Antibody substitutions against a TerB family protein

The target was a TerB family tellurite resistance protein from Bacteroidales, or possibly one domain of it. The binding site covered several helical stretches and a loop, mixing hydrophobic side chains with charged ones.

Target sequence: MSLSTKERLAILHTLIIIANADGRRGSLENRLLSEIASKALSFSLNDFLGGIVKEAILMKEEEVQTLISNLDFQKKLMIHKLLVEMAIVDEVINEMELNALHYMVKMYNLPPLV

The binder was an antibody Fv with this starting sequence: VH: QVQLVQSGAEVKKPGSSVKVSCKASGGTSSKRAISWVRQAPGQGLEWMGWIFLNNGFTNYAQKFQGRVIITADESSNTAYMELNSLKSEDTAVYYCAKAKRRRLSGGEDTSDRALDIWGQGTMVTVSS VL: DIVLTQTPLSLPVSLGDQASISCRSSQSLPEFFGITYLHWYLQKPGQSPKLLIYKVSDRASGVPDRFSGSGSGTDFTLKISRVEAEDLGVYFCSQTGWAMTYTFGAGTKLELK

Predicted complex (target, then binder):
Amino acid sequence: MSLSTKERLAILHTLIIIANADGRRGSLENRLLSEIASKALSFSLNDFLGGIVKEAILMKEEEVQTLISNLDFQKKLMIHKLLVEMAIVDEVINEMELNALHYMVKMYNLPPLV
Amino acid sequence: QVQLVQSGAEVKKPGSSVKVSCKASGGTSSKRAISWVRQAPGQGLEWMGWIFLNNGFTNYAQKFQGRVIITADESSNTAYMELNSLKSEDTAVYYCAKAKRRRLSGGEDTSDRALDIWGQGTMVTVSS
Amino acid sequence: DIVLTQTPLSLPVSLGDQASISCRSSQSLPEFFGITYLHWYLQKPGQSPKLLIYKVSDRASGVPDRFSGSGSGTDFTLKISRVEAEDLGVYFCSQTGWAMTYTFGAGTKLELK
């Protein structure tokens, strides 16, 4: 799937929010975030050294919402699957992660999982 | 240590519904998902969906979307699978299953997502 | 959608034989942390499936070392170095995908000649 750099940063932003939903990041969440950023979002090591994580964090929620809401069905479905994967990385999901996930599904108009 | 005990066999007519229960007992936490998997006679295994008992969060296989409803009662550690609008091809053994949590020595858990723990199965027969 | 194709569907053996079962996926399986979530189950007649191998090559507790799993990408193999009577039954490969979805192969029946 083809994604612009801004779209990739917006997706990374949402994953970081899920990873931090309960105010802590475990090593599994950090490793999964890095795996998704490189393999699904095609960010390089140079991008990481250039500060893409900070750039993603600093994106305004209004911009993230616009970018993701305008994506096609297949891209939105991929995002929904990635968010769930982040939330259940250790095969459990807590209330804060679930609440964040529900918020994002509504905010970004994500389709149901299939 | 953890056991999954399912409700008994059922015989149903086409067009009706069935609700199978799966009670988790033994072990410590029931926060991991419980999956439902069915097997028609002489056939392979089909994943239907999962639920987290602690909050009711579900995911369904596309084939069953709209016909299956998976629910939970956290106070009794019980998951339920309801299949609606039954047809003869829904005749199958219905299993619940879950993964076992594994810890690395160093304290960090690794997820293997393999279904270690299986209920005994519930035969559902759909016939006139 | 990922499809797992097992070959053969039926594998007649004599006790003591080496057995090999193939599982081929329609596309490369997702990896997380360098881990491929490809598993193997044995189902004996009248019983629930039992986990044998998880994450391609790791044996579940109590599984004898005559069982080994291997593979990568799209091609995975379960081997039994010396078939014993308790090994007879149907073997399923399975994979866990994104959002903890599960897919199963159609099964391979290991049976006596």
């Amino acid at each position: 799937m083809s994604l612009s750099t801004k779209e990739r940063l917006a997706i990374l932003h949402t994953l970081i929010i899920i990873a931090n939903a309960d105010g802590r990041r475990g090593s599994l969440e950090n490793r999964l975030l890095s795996e998704i950023a490189s393999k699904a979002l095609s960010f390089s090591l140079n991008d990481f050294l250039g500060g893409i994580v900070k750039e993603a964090i600093l994106m305004k929620e209004e911009e993230v919402q616009t970018l993701i809401s305008n994506l096609d069905f297949q891209k939105k479905l991929m995002i929904h699957k990635l968010l769930v994967e982040m939330a259940i990385v250790d095969e459990v999901i807590n209330e804060m992660e679930l609440n964040a996930l529900h918020y994002m599904v509504k905010m970004y108009n994500l389709p149901p999982l299939v | 240590q953890v056991q999954l005990v399912q409700s008994g066999a059922e015989v149903k007519k086409p067009g009706s519904s069935v609700k199978v229960s799966c009670k988790a007992s033994g072990g410590t936490s029931s926060k991991r998902a419980i999956s439902w998997v069915r097997q028609a006679p002489g056939q392979g295994l089909e994943w239907m969906g999962w639920i987290f008992l602690n909050n009711g969060f579900t995911n369904y296989a596309q084939k069953f979307q709209g016909r299956v409803i998976i629910t939970a009662d956290e106070s009794s550690n019980t998951a339920y699978m309801e299949l609606n609008s039954l047809k003869s091809e829904d005749t199958a053994v219905y299993y619940c299953a879950k993964a076992k949590r594994r810890r690395l020595s160093g304290g960090e858990d690794t997820s293997d997502r393999a279904l270690d723990i299986w209920g005994q199965g519930t035969m559902v027969t759909v016939s006139s | 959608d990922i499809v797992l194709t097992q070959t053969p569907l039926s594998l007649p053996v004599s006790l003591g034989d080496q057995a090999s079962i193939s599982c081929r996926s329609s596309q490369s399986l997702p990896e997380f942390f360098g881990i491929t979530y490809l598993h193997w189950y044995l189902q004996k007649p009248g019983q629930s499936p039992k986990l044998l191998i998880y994450k391609v090559s790791d044996r579940a507790s109590g599984v004898p070392d005559r069982f080994s799993g291997s593979g990568s990408g799209t091609d995975f193999t379960l081997k039994i170095s010396r078939v014993e009577a308790e090994d007879l039954g149907v073997y399923f490969c399975s994979q866990t995908g994104w959002a903890m979805t599960y897919t199963f192969g159609a099964g391979t029946k290991l049976e006596l000649k």

All structures and changes in binding described here were computed, and none was measured in a laboratory. Antibody residues are marked HC or LC for heavy or light chain and numbered sequentially along each, while unmarked residues belong to the target. Each trial was built on, and compared with, the best design so far, called the current lead.

1. The first trial combined HC p.Phe52Val/LC p.Ala99His. HC Phe52, in CDR-H2, rested against Ile88, Glu91, Val92 and Ile93. LC Ala99, in CDR-L3, touched Val84 and hydrogen-bonded through its backbone to Glu85. The variant ranked far worse and could not be placed reliably on the target. Valine may have been too small to replace the ring, or histidine may have fitted poorly, but the pair could not separate these explanations.

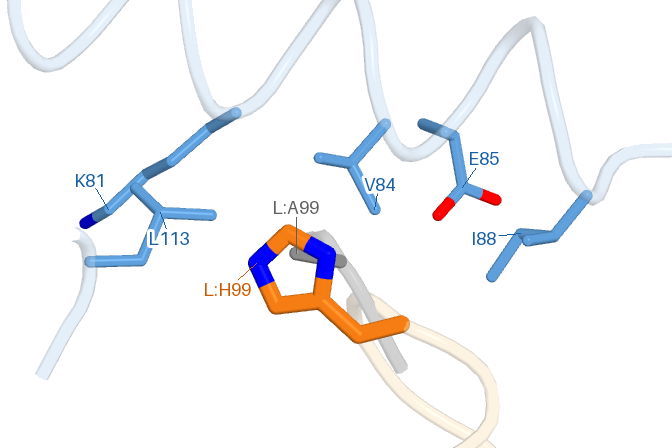
LC p.Ala99His is shown near Lys81, Val84 and Glu85, with the old side chain gray, the new one orange and target residues blue. Throughout, dashed lines are the polar contacts of just the one model drawn; the text goes by what most predictions agree on, which may be fewer bonds.

2. Next came HC p.Arg101Met/HC p.Glu108Trp, both in CDR-H3. The arginine had no lasting contact with the target, while the glutamate hydrogen-bonded to Ser27. This pair was predicted to impair binding. Methionine only grazed Asp90, and tryptophan found no stable partner. Elsewhere, HC Arg32 lost its salt bridge to Glu91, and HC Arg113 lost both its packing against Glu91 and its hydrogen bond to the Ile88 backbone. The new hydrophobic side chains apparently cost polar interactions and offered little in return.

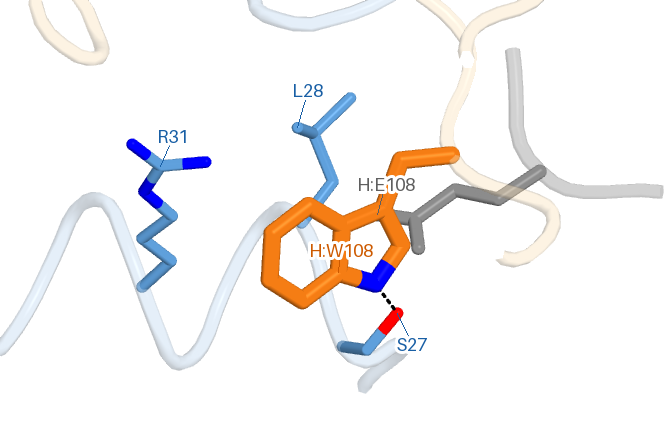
HC p.Glu108Trp is shown with target Ser27, Leu28 and Arg31.

3. This trial introduced HC p.Ala33Ser/LC p.Phe33Ser. HC Ala33, in CDR-H1, just brushed Glu91, whereas LC Phe33, in CDR-L1, lay against Leu28, Arg31, Leu32 and Val89. Predicted binding was essentially unchanged, and the starting design stayed the current lead. HC Ser33 still brushed Glu91, and LC Ser33 made a backbone hydrogen bond to Glu35. Despite its broad contact, the light-chain ring seemed dispensable, at least in this combination.

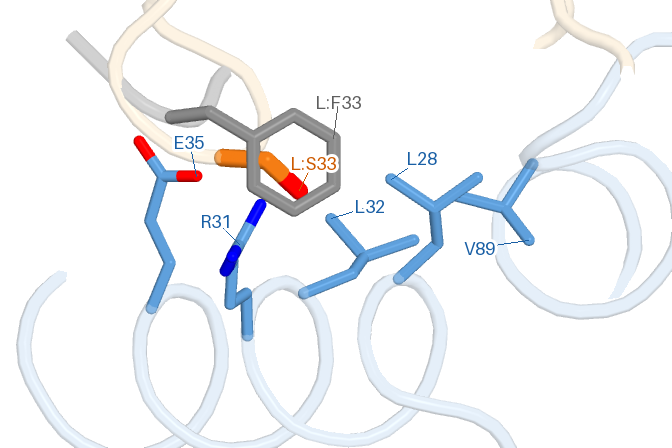
LC p.Phe33Ser is shown with target Leu28, Arg31, Leu32, Glu35 and Val89.

4. HC p.Arg32Asn replaced the CDR-H1 arginine that formed a salt bridge with Glu91. The variant ranked about level with the current lead and was not kept. Asparagine packed against Glu91, and HC Arg101 gained a hydrogen bond to the Asp90 backbone. These contacts may have made up for the missing salt bridge.

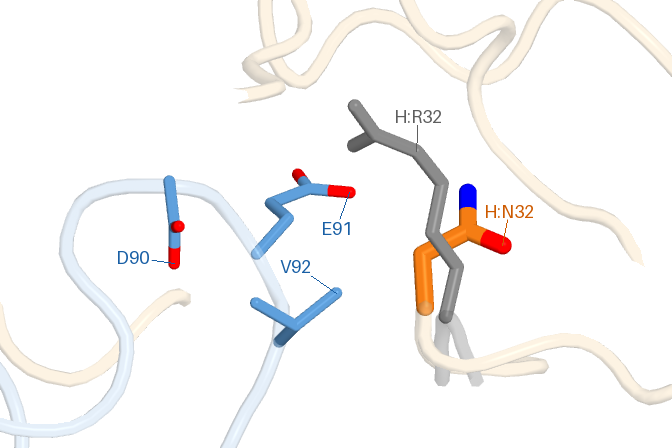
HC p.Arg32Asn appears beside target Asp90, Glu91 and Val92.

5. HC p.Phe57Ser/HC p.Glu108Leu changed two separate parts of the interface. HC Phe57, in CDR-H2, covered Val84, Ile93, Leu98 and Leu101, and HC Glu108 bonded to Ser27. The result was a much poorer predicted binder, with no trustworthy placement on the target. A small polar serine would be a poor cover for that hydrophobic patch, although removing the glutamate could also have contributed.

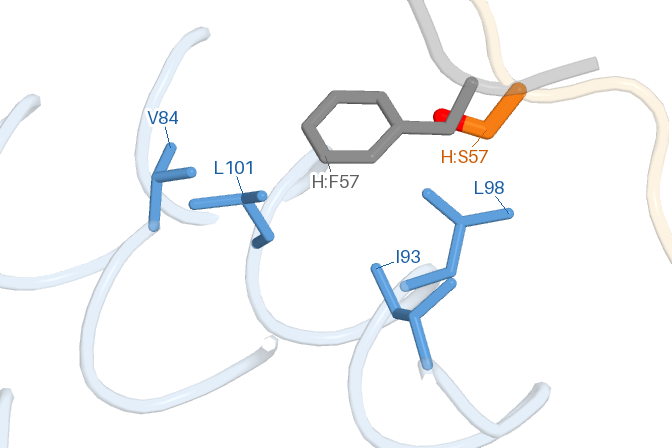
HC p.Phe57Ser is shown with target Val84, Ile93, Leu98 and Leu101.

6. HC p.Phe52Tyr/HC p.Asn54Pro altered CDR-H2, where the phenylalanine contacted Ile88 and the stretch from Glu91 to Ile93, and the asparagine hydrogen-bonded to the Ile93 backbone. The pair was predicted to impair binding severely, and the complex was too uncertain for its contacts to be read. The added hydroxyl may have lacked room. Alternatively, proline, which cannot donate a hydrogen bond and restricts the backbone, may have disturbed the loop.

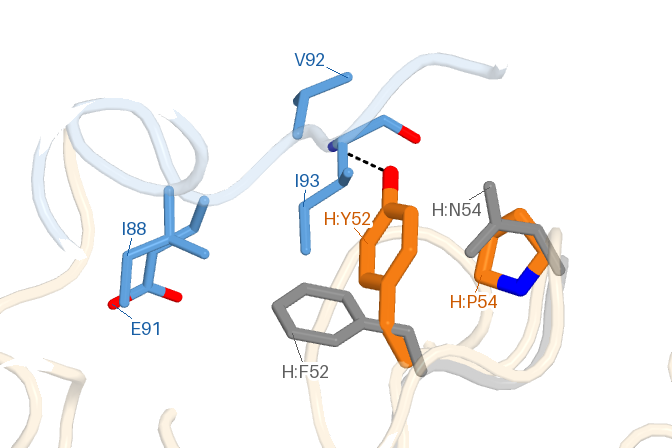
HC p.Phe52Tyr/HC p.Asn54Pro is drawn with target Ile88, Glu91, Val92 and Ile93.

7. LC p.Ala99Val changed only the alanine that touched Val84 and bonded through its backbone to Glu85. It was predicted to improve binding, and the variant became the current lead. Valine kept both interactions and also reached Lys81. A modestly larger hydrophobic side chain probably filled spare room against the helix, where even lysine offers a nonpolar stem for packing.

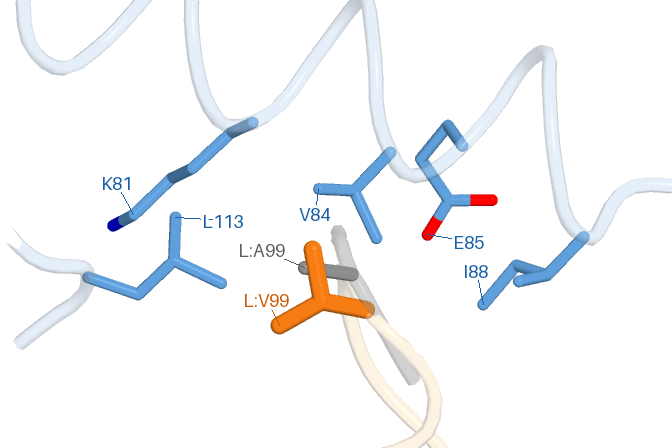
LC p.Ala99Val is shown with target Lys81, Val84 and Glu85.

8. HC p.Ala33Asp replaced the alanine that lightly touched Glu91. This single substitution ranked far worse. Aspartate put a negative charge close to the glutamate, HC Arg32 lost its salt bridge there, and HC Arg113 lost its backbone hydrogen bond to the same residue. Other shifts, including a new salt bridge from HC Arg101 to Glu91, did not rescue it. Since serine had been tolerated here in trial 3, charge repulsion was the likely cause.

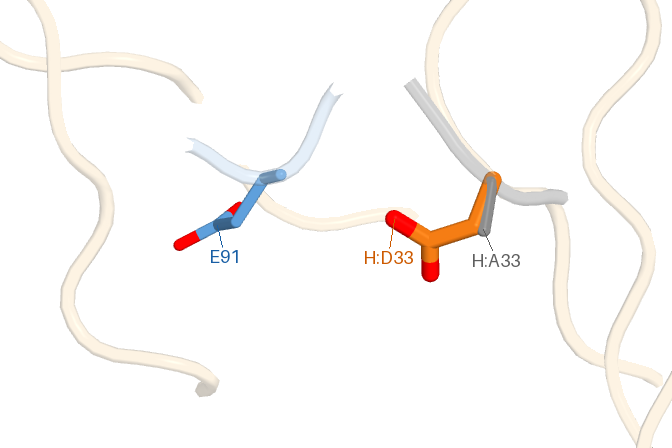
HC p.Ala33Asp appears beside target Glu91.

9. HC p.Arg32Ser/HC p.Arg113Ser replaced two arginines that packed against Glu91. HC Arg32 also formed a salt bridge with it, while HC Arg113, in CDR-H3, bonded to it through the backbone and formed a salt bridge with Glu85. The variant was a far poorer predicted binder and yielded no dependable complex. Removing both positive charges probably left this acidic surface poorly matched. Trial 4 suggested that HC Arg113 might matter more, but it was never changed alone.

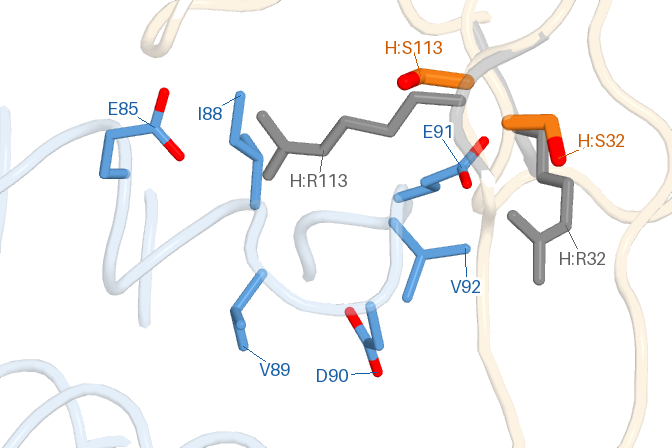
HC p.Arg32Ser/HC p.Arg113Ser is laid onto the earlier design's pose, near target Glu85, Ile88 and Glu91.

10. HC p.Arg32Met/HC p.Asp112Met removed opposite charges near Glu91: the arginine paired with it, and a CDR-H3 aspartate whose like charge lay close by. The design ranked worse. HC Met32 made no persistent contact, and HC Met112 only skimmed Glu91. Any relief from repulsion seemed too small to offset the lost interactions, and unlike the earlier asparagine, HC Met32 did not stay against the target.

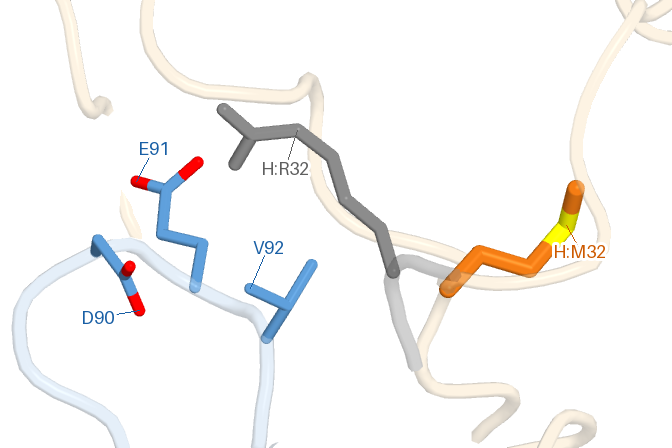
HC p.Arg32Met is shown with target Asp90, Glu91 and Val92.

11. HC p.Ser30Asn/LC p.Phe33Leu changed a CDR-H1 serine with no regular target contact and the ring that now touched Arg31, Leu32 and Val89, with its backbone bonded to Glu35. This was a better predicted binder, and both substitutions joined the current lead. HC Asn30 remained out of contact. Leucine kept the interactions with Arg31, Leu32 and Glu35 but not Val89, and the charge of HC Asp112 no longer lay close to Glu91. A neater fit or reduced repulsion may have helped, though neither substitution could be credited alone.

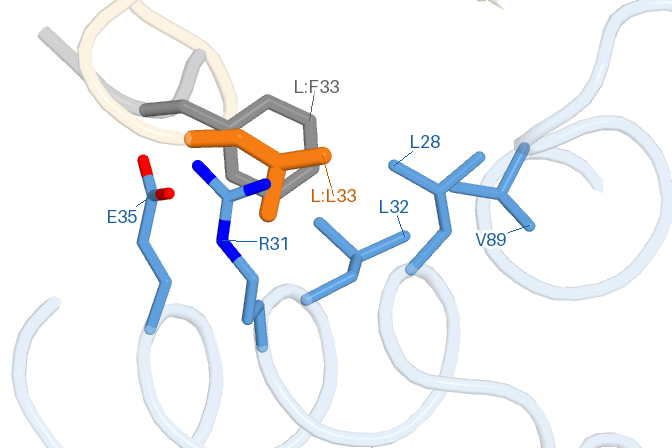
LC p.Phe33Leu is drawn with target Arg31, Leu32, Glu35 and Val89.

12. LC p.Thr96Val/LC p.Tyr102Arg changed two CDR-L3 residues that had no sustained contact with the target. The variant ranked better and became the current lead. Neither new side chain engaged the target, and LC Met100 lost its packing against Glu91, so the contacts did not explain the gain. An indirect effect on loop shape or overall charge was possible.

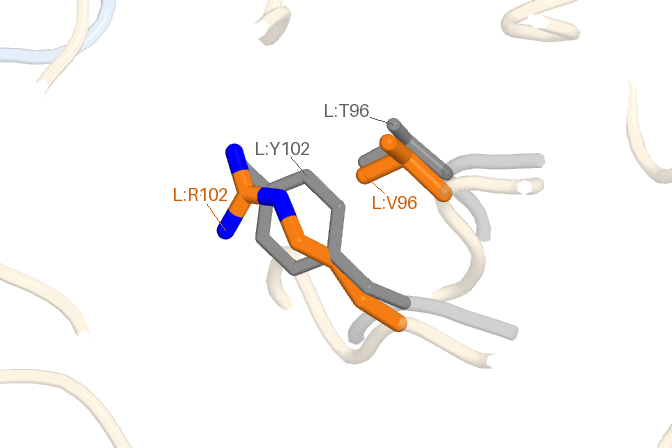
LC p.Thr96Val/LC p.Tyr102Arg is shown, with no target residue near enough to draw.

13. LC p.Trp98Lys/LC p.Val99Glu put charges into CDR-L3. The tryptophan had rested on Leu82 and Glu85, and the valine on Lys81 and Val84. The pair was predicted to impair binding greatly. Lysine scarcely reached Glu85. Glutamate kept the Lys81 contact and the backbone hydrogen bond, but lost Val84 and brought its charge near Glu85. Lost hydrophobic packing and added repulsion probably outweighed the new contacts made elsewhere by HC Gln65 and LC Phe32.

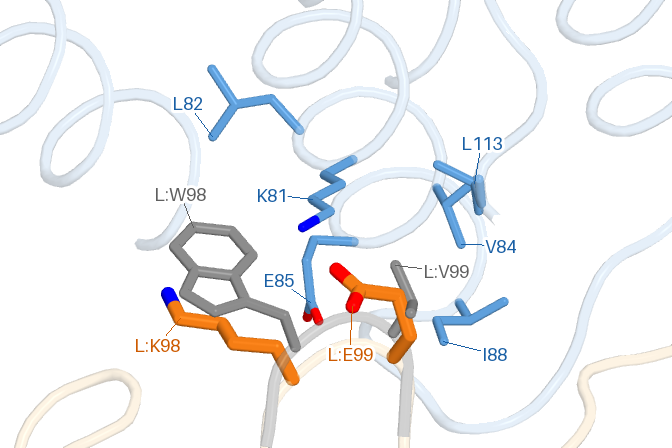
LC p.Trp98Lys/LC p.Val99Glu appears with target Lys81, Leu82, Val84 and Glu85.

14. HC p.Phe52Met/LC p.Val99Tyr replaced the ring touching Ile88, Glu91, Val92 and Ile93, along with the valine against Lys81 and Val84. The design ranked much worse and was set aside. Tyrosine kept the valine's contacts and added Leu113, but methionine lost Ile88. Despite some gains elsewhere, HC Phe57 also lost Leu101, and HC Arg113 its bond to the Ile88 backbone. The flexible methionine, the bulky tyrosine or both may have unsettled the central packing.

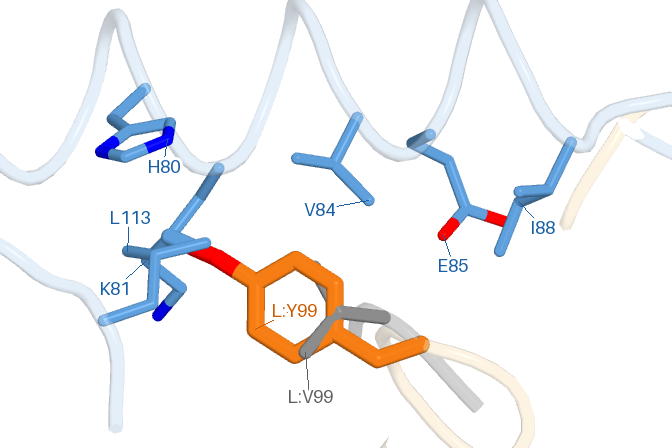
LC p.Val99Tyr is shown with target Lys81, Val84, Glu85 and Leu113.

The best design overall came from trial 12 and carried HC p.Ser30Asn/LC p.Phe33Leu/LC p.Thr96Val/LC p.Ala99Val/LC p.Tyr102Arg. It ranked far better than the start, and its interface was predicted with confidence.

Final sequence: VH: QVQLVQSGAEVKKPGSSVKVSCKASGGTSNKRAISWVRQAPGQGLEWMGWIFLNNGFTNYAQKFQGRVIITADESSNTAYMELNSLKSEDTAVYYCAKAKRRRLSGGEDTSDRALDIWGQGTMVTVSS VL: DIVLTQTPLSLPVSLGDQASISCRSSQSLPEFLGITYLHWYLQKPGQSPKLLIYKVSDRASGVPDRFSGSGSGTDFTLKISRVEAEDLGVYFCSQVGWVMTRTFGAGTKLELK

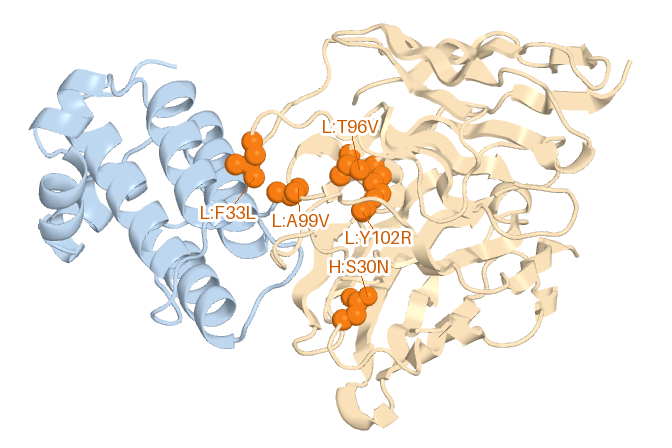
The whole final complex is shown with the target pale blue, the binder pale orange and side chains that differ from the start as orange spheres.

So what did this target want? The predictions favored hydrophobic cover for its nonpolar patches: HC Phe52 over Ile88 and the adjoining loop, HC Phe57 over Val84, Ile93, Leu98 and Leu101, and LC Trp98 against Leu82, although each was only tested in a pair. The clearest gain came from a compact hydrophobic side chain, LC Val99, beside Lys81 and Val84. LC position 33 needed no aromatic ring, and the best design had leucine there.

Around Glu85 and Glu91, the predictions favored positive or hydrogen-bonding partners, notably HC Arg113 and either arginine or asparagine at HC position 32. The best design also retained hydrogen bonds from HC Asn54 and HC Asn55 to the Ile93 backbone, and from HC Glu108 to Ser27. The predictions argued against stripping out the central aromatic rings, removing both arginines, or adding negative charge beside the target's Glu85 or, most clearly, Glu91.